# A minibinder against the strands and helices of RsfS

A tryptophan lies on a β-strand of the ribosomal silencing factor RsfS from Spirochaeta africana, offering its broad ring to an approaching protein. That ring and its aromatic neighbours formed the site for a 90-residue helical minibinder. All structures and binding outcomes here were computed, and none was measured.

Target sequence: MEGEKLMKYDTQKIVTEAAEKIAEQAGKKTVALNVSAISGYTDYLIITTVQSHAQLQGLMNMLDDFLAAHDVQTRNPTKRPKDDQWAYVDCGDFVIHIMRPEARTFYELERLWHEAEVVYSQSADA

Starting binder: SLEEKVKELLELLKEFEKDYLEYLKKKEELKKEKGEDSEEYKKLVKEMKEKIEKFKEFVKNNYPPEAREEIYKYVKDSPLFYIIAMLVLN

A model of the two together, with the target as the first chain:
């Protein structure tokens, strides 16, 4: 019964925890946006920046463990991109975008949803 | 048929993704040449915002929700395509 168990998840709590772990691990300028009023496909976006391929690999490994611990299945296969400019993890109720600084500046994802509620924003000195 | 609608929509989205990427490249070039305050830069941004709204309205009027939802099954390792779909299929 594919639809019955989803009605009671506290997705924002999971999203906030993921964003916090991303920021602790290596993510910079991490934000989480509530896009549920704007998008029918997902409810939250997490956007973060990594400075190196090694940081990307470390975040992807941590996210694999985090998602397994929360019984979250991805809609796309979690894999390491050959190009480390922009990776994403589609968790269904939220999607995580991991970008190098150049890609983040070029694509300007936050501007596409500038009206969305910010539910997490990383402190500069966390 | 639903399959035909999904195929049509997928092709339109791939073309829009291509146009959006070209827009991003033109925007970056224009920022370097004339700056973000130039009328040319502002016009380029405004025109793409209008194209996005027109495309959203066209999709809403011509493709049923079932076809729009099926598109996400074709998202493969293309974060730009995923973002374009999110932006225009709602």
């Amino acid at each position: 019964m594919e639809g019955e168990k989803l009605m009671k998840y506290d997705t924002q709590k999971i999203v906030t925890e993921a964003a916090e772990k991303i920021a602790e691990q290596a993510g910079k300028k991490t934000v989480a946006l509530n896009v549920s009023a704007i998008s029918g496909y997902t409810d939250y976006l997490i956007i973060t920046t990594v400075q190196s391929h090694a940081q990307l690999q470390g975040l992807m490994n941590m996210l694999d463990d985090f998602l397994a611990a929360h019984d979250v299945q991805t809609r796309n296969p979690t894999k390491r991109p050959k190009d480390d400019q922009w990776a994403y993890v589609d968790c269904g109720d939220f999607v995580i975008h991991i970008m190098r600084p150049e890609a983040r500046t070029f694509y300007e994802l936050e501007r596409l949803w500038h009206e969305a509620e910010v539910v997490y924003s990383q402190s500069a000195d966390a | 048929s639903l399959e035909e609608k999904v195929k049509e929509l997928l092709e339109l989205l791939k073309e829009f993704e291509k146009d959006y990427l070209e827009y991003l490249k033109k925007k970056e070039e224009l920022k370097k040449e004339k700056g973000e305050d130039s009328e040319e830069y502002k016009k380029l941004v405004k025109e793409m915002k209008e194209k996005i709204e027109k495309f959203k309205e066209f999709v809403k009027n011509n493709y049923p929700p079932e076809a729009r939802e099926e598109i996400y099954k074709y998202v493969k390792d293309s974060p730009l395509f995923y973002i374009i779909a999110m932006l225009v299929l709602n």

Binder helix 4 lay across the target's strands at W86, Y88 and H97, while helix 1 met target F106, Y107 and E108. Substitutions always refer to the binder. Each variant was built on, and compared with, the baseline: the best design up to that point.

## The aromatic patch and the strand face

L12I+L24S changed two leucines in helix 1. L12 had no steady target contact, whereas L24 rested against target F106 and Y107. The predicted effect was negative. I12 still made no lasting contact, and S24 reached only F106. Serine was probably too small and polar to cover both rings, although the substitutions were not separated.

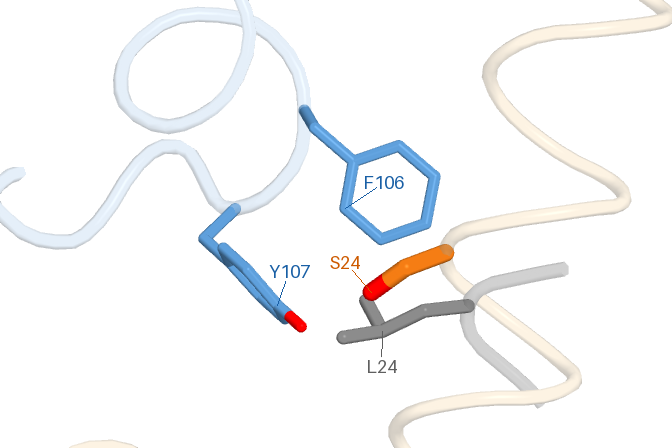
L24S beside target F106 and Y107, with the old side chain gray, the new one orange and target residues blue. These views use one predicted model apiece and draw its polar contacts as dashes; the text counts only contacts that most of the models share.

L80V shortened a helix 4 side chain that touched target W86 and Y107. This had a negative predicted effect. Valine kept both partners, though binder D77 lost its salt bridge to target K79. The contacts explain little, but leucine's shape may fit better between the rings.

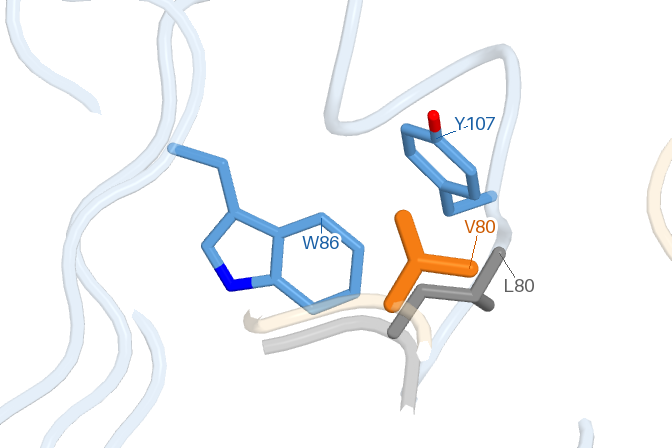
L80V with target W86 and Y107.

Y72F+D77L removed the hydroxyl from a helix 3 tyrosine lying against target Y41 and replaced the loop aspartate paired with target K79. The predicted effect of the pair was negative. F72 still met Y41, while L77 found no steady partner. Losing the salt bridge may have contributed.

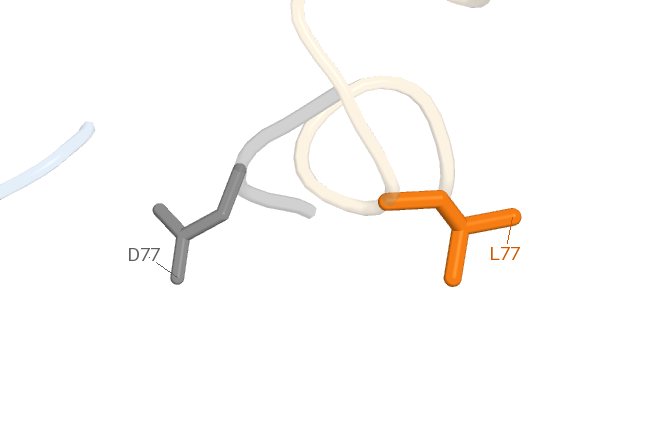
D77L, with the old binder laid onto the new pose and no target residue near enough to draw.

Y82R replaced a helix 4 ring nestled among target Y41, Y88, V95 and H97. The predicted effect was strongly negative. Arginine kept Y88, hydrogen-bonded to Y41 and formed a salt bridge with target D90, but left V95 and H97. The new polar bonds apparently could not make up for the ring's packing.

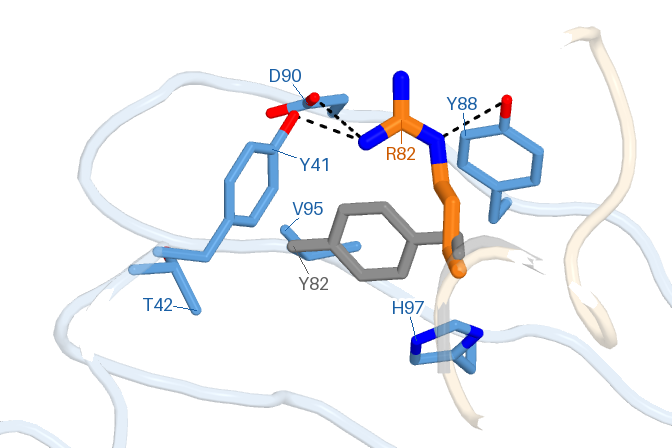
Y82R among target Y41, Y88, D90, V95 and H97.

## The approach to helix 4 and its first turns

K76Y altered a loop lysine that only grazed target Y88. The predicted effect was positive, and this variant became the baseline. Tyrosine lay against target R75, N76, P77 and Y88, adding a backbone hydrogen bond with Y88. Its ring probably covered surface that the flexible lysine had left unused. Elsewhere, helix 1 gained contacts while binder I83 and M86 lost some.

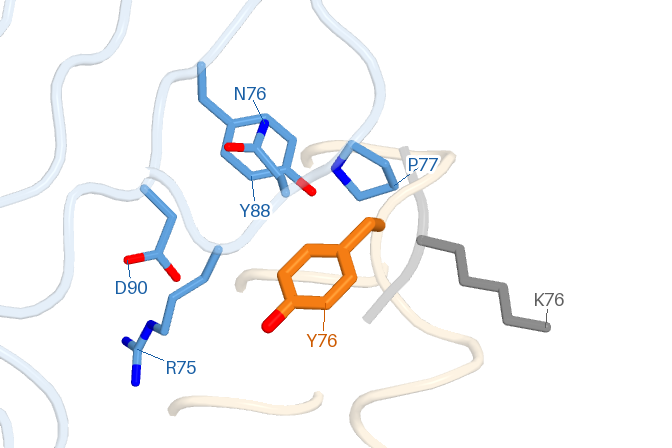
K76Y with target R75, N76, P77 and Y88.

E36K+P79D reversed the charge of a loop glutamate, which paired with target R111 near the like-charged E108, and replaced a proline resting on target W86 and Y88. The predicted effect was severely negative. The binder could no longer be placed with confidence, so its new contacts were unknown. Repulsion from R111 and a charge against the rings were both plausible causes.

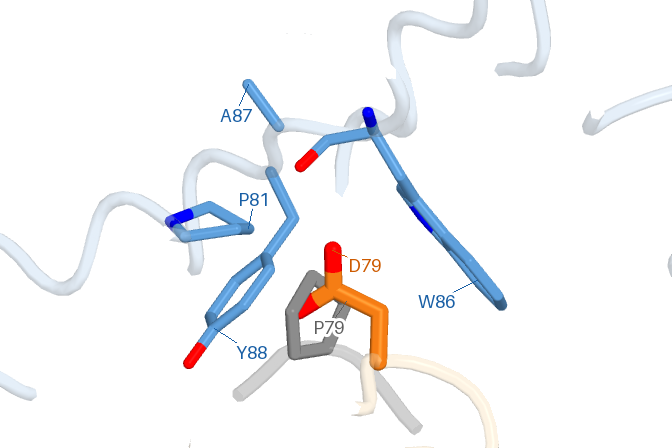
P79D near target W86, A87 and Y88.

P79M exchanged that same proline, on target W86 and Y88, for a flexible nonpolar chain. A large negative effect was predicted. Methionine touched only W86, and binder L80 lost its contact with that ring. Hydrophobicity alone seemed insufficient: proline's compact, rigid ring may both fit the surface and set the start of helix 4.

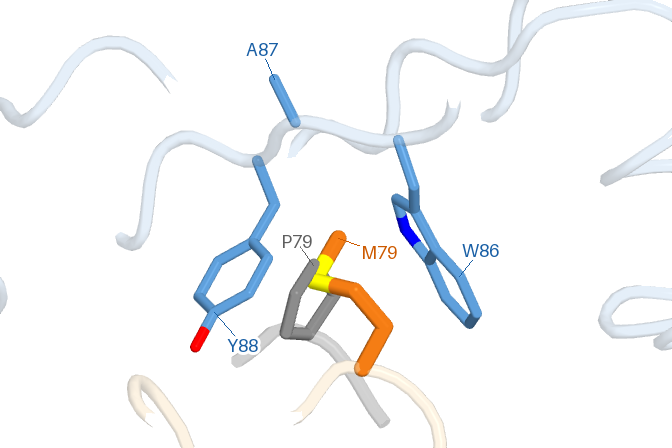
P79M beside target W86 and Y88.

P79D+L80I changed the neighbours that shared target W86, with the proline also touching Y88 and the leucine Y107. Here the predicted effect was strongly negative. D79 still met both its rings, but I80 kept only Y107, and binder I83 lost target H97. A carboxylate against aromatics and a β-branched residue at position 80 could each have been costly.

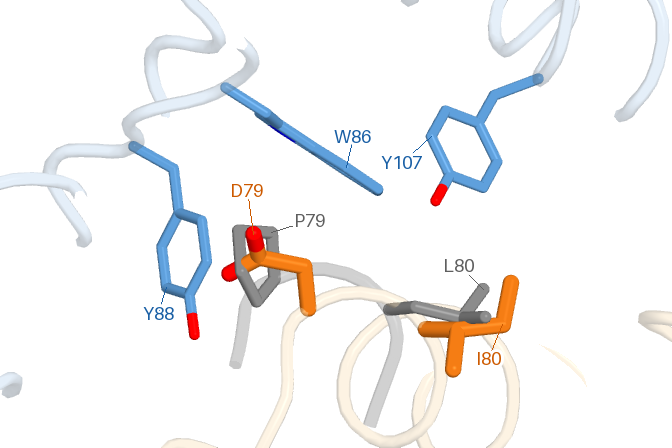
P79D+L80I with target W86, Y88 and Y107.

D77H+Y82W replaced an aspartate that by now had no steady partner and a tyrosine that touched target Y41, Y88 and D90, hydrogen-bonding to the last. The predicted effect came out negative. H77 made no lasting contact. W82 met target L45, Y88, H97 and L112 but lacked the bond to D90. Binder L80 and I83 each lost a partner, suggesting that the larger ring disturbed the helix's seating.

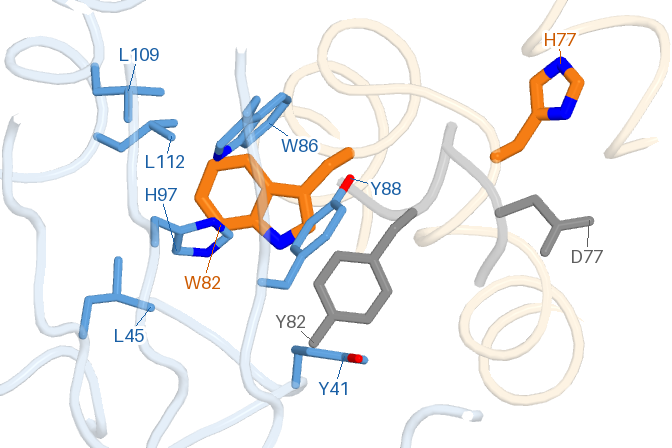
D77H+Y82W, with target Y41, L45, Y88, H97 and L112.

## Helix 1 and the loop beside target Y88

L24W enlarged the leucine lying on target F106 and Y107. Its predicted effect was sharply negative. Tryptophan touched both rings, yet binder K25 lost F106 and binder L80 lost target W86. The extra bulk probably nudged neighbouring residues away. Together with the serine variant, this suggested a space suited to a medium-sized side chain.

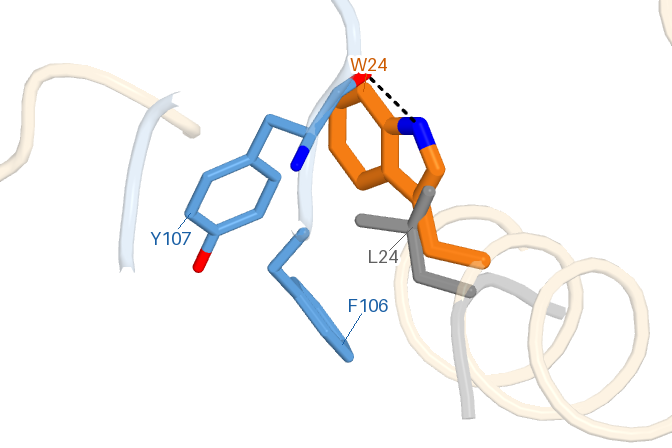
L24W against target F106 and Y107.

Y76D replaced the tyrosine spread over target R75, N76, P77 and Y88. A negative effect was predicted. Aspartate merely brushed target T78 and Y88, and the backbone hydrogen bond disappeared. A short, charged side chain presumably could not cover this surface.

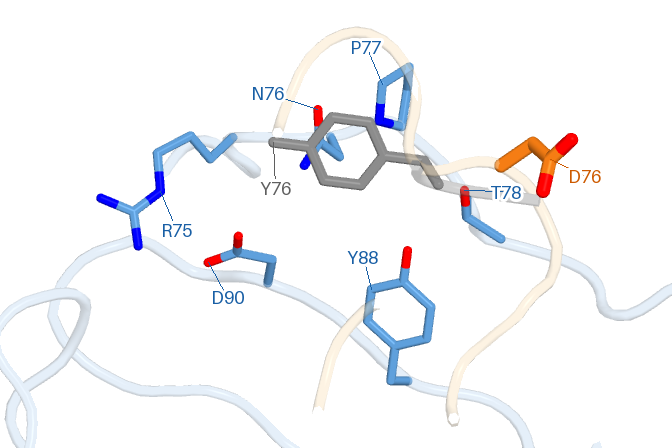
Y76D near target R75, N76, P77, T78 and Y88.

Y76M put a nonpolar chain in place of the same ring, which covered the target's R75–P77 loop and Y88. The predicted effect was negative. Methionine preserved the backbone hydrogen bond with Y88 but none of the packing, implying that tyrosine's advantage came at least partly from its side chain.

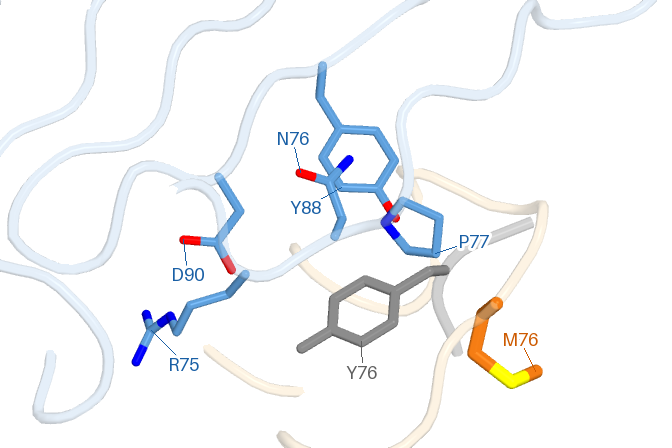
Y76M with target R75, N76, P77 and Y88.

L21M changed a helix 1 leucine that scarcely reached target F106 and Y107. The predicted effect was essentially neutral, and the baseline stayed. Methionine settled against both rings, showing that added contact need not bring a predicted gain.

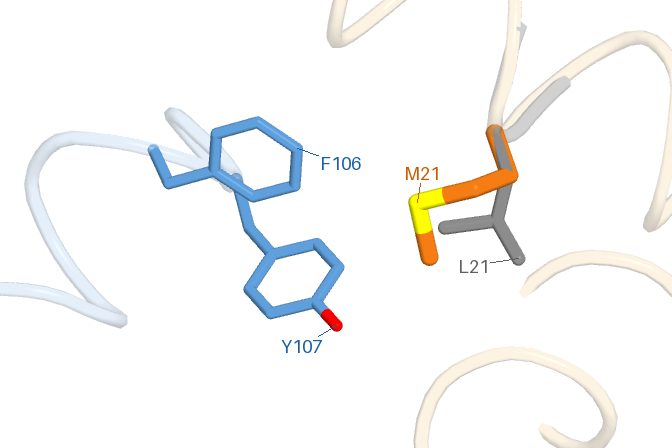
L21M beside target F106 and Y107.

K27R+E28H changed a lysine salt-bridged to target E108 and a glutamate resting on target F106. The predicted effect was positive, making this the new baseline. R27 kept the salt bridge, lay against E108 and hydrogen-bonded to the backbone of target F106 and Y107, despite approaching the like-charged target R111. H28 stayed on F106, and binder Y41 gained a hydrogen bond to E108. Arginine's several hydrogen-bond donors offered a likely explanation, but neither substitution was tested alone.

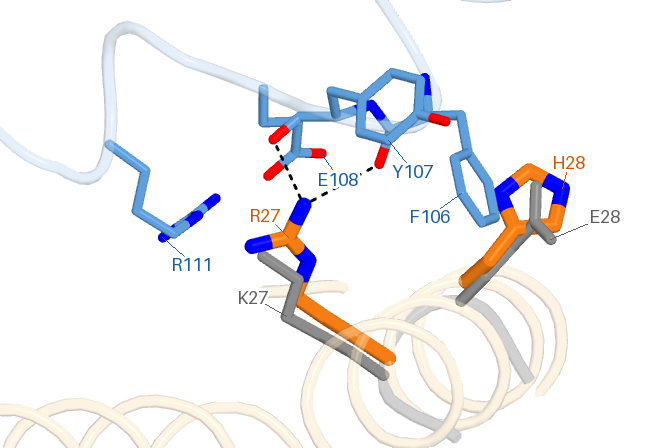
K27R+E28H with target F106, Y107, E108 and R111.

## The two ends of helix 4

L80D+N90D introduced acids in place of the leucine on target W86 and Y107 and the terminal asparagine on target G40 and Y41. The predicted effect was heavily negative. Binder D80 hydrogen-bonded to Y107 but no longer packed against either ring. Binder D90 hydrogen-bonded to target S39 and the G40 backbone, while binder E36 and Y41 lost their contacts with target R111. Placing a charge between aromatics probably cost more than these new bonds returned, though the terminal substitution may have shared the blame.

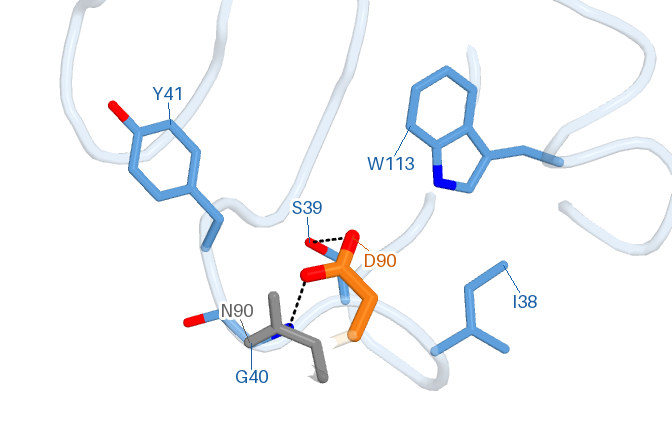
N90D near target S39, G40 and Y41, with the old binder laid onto the new pose.

L80V revisited the leucine between target W86 and Y107, now on the updated baseline. The predicted effect was negative. This time valine kept only Y107, and binder I83 lost target H97. Both valine variants were consistent with leucine fitting this space better.

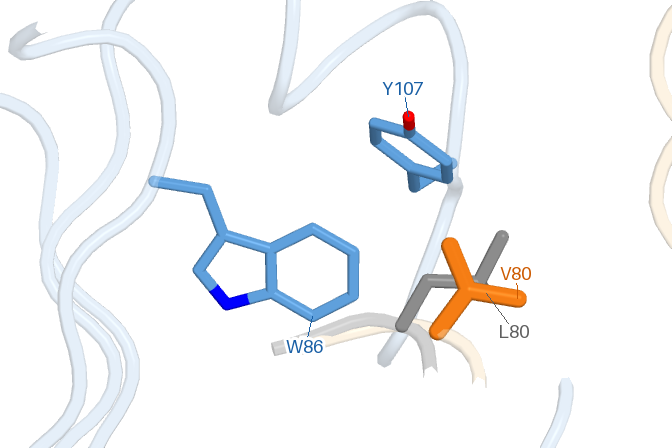
L80V between target W86 and Y107.

## The interface as a whole

The best design carried K27R+E28H+K76Y. Its predicted binding was far better than that of the starting binder, and its interface was modelled with confidence.

Final binder: SLEEKVKELLELLKEFEKDYLEYLKKRHELKKEKGEDSEEYKKLVKEMKEKIEKFKEFVKNNYPPEAREEIYKYVYDSPLFYIIAMLVLN

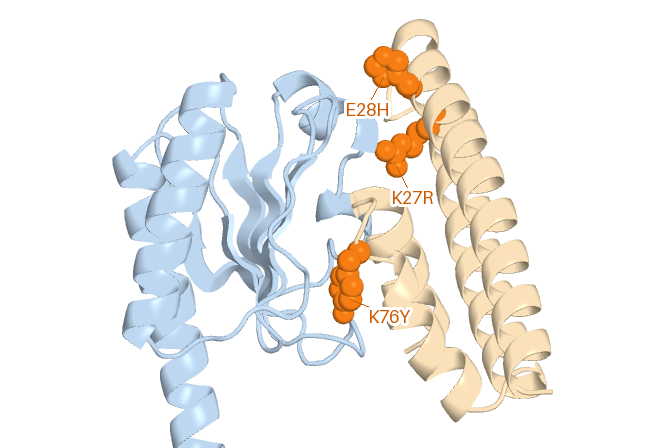
The final complex, with the target pale blue, the binder pale orange and the side chains that differ from the start as orange spheres.

The predictions favored closely fitted side chains on the target's aromatics: binder P79 on W86 and Y88, L80 between W86 and Y107, and L24 on F106 and Y107. Binder I83 on target W86 and H97, and L87 on target L112, extended this packing but were never varied. Tyrosine was preferred at binder position 76, covering the target's R75–P77 loop, and at position 82, lying on target Y88 and hydrogen-bonding to target D90. At the polar edge, the predictions favored binder R27 and H28 together, with arginine engaging target E108 and the nearby backbone.

They disfavored shrinking or enlarging L24, replacing P79, putting β-branched residues at position 80, and trading aromatic packing for charged side chains, even when those made new hydrogen bonds or salt bridges.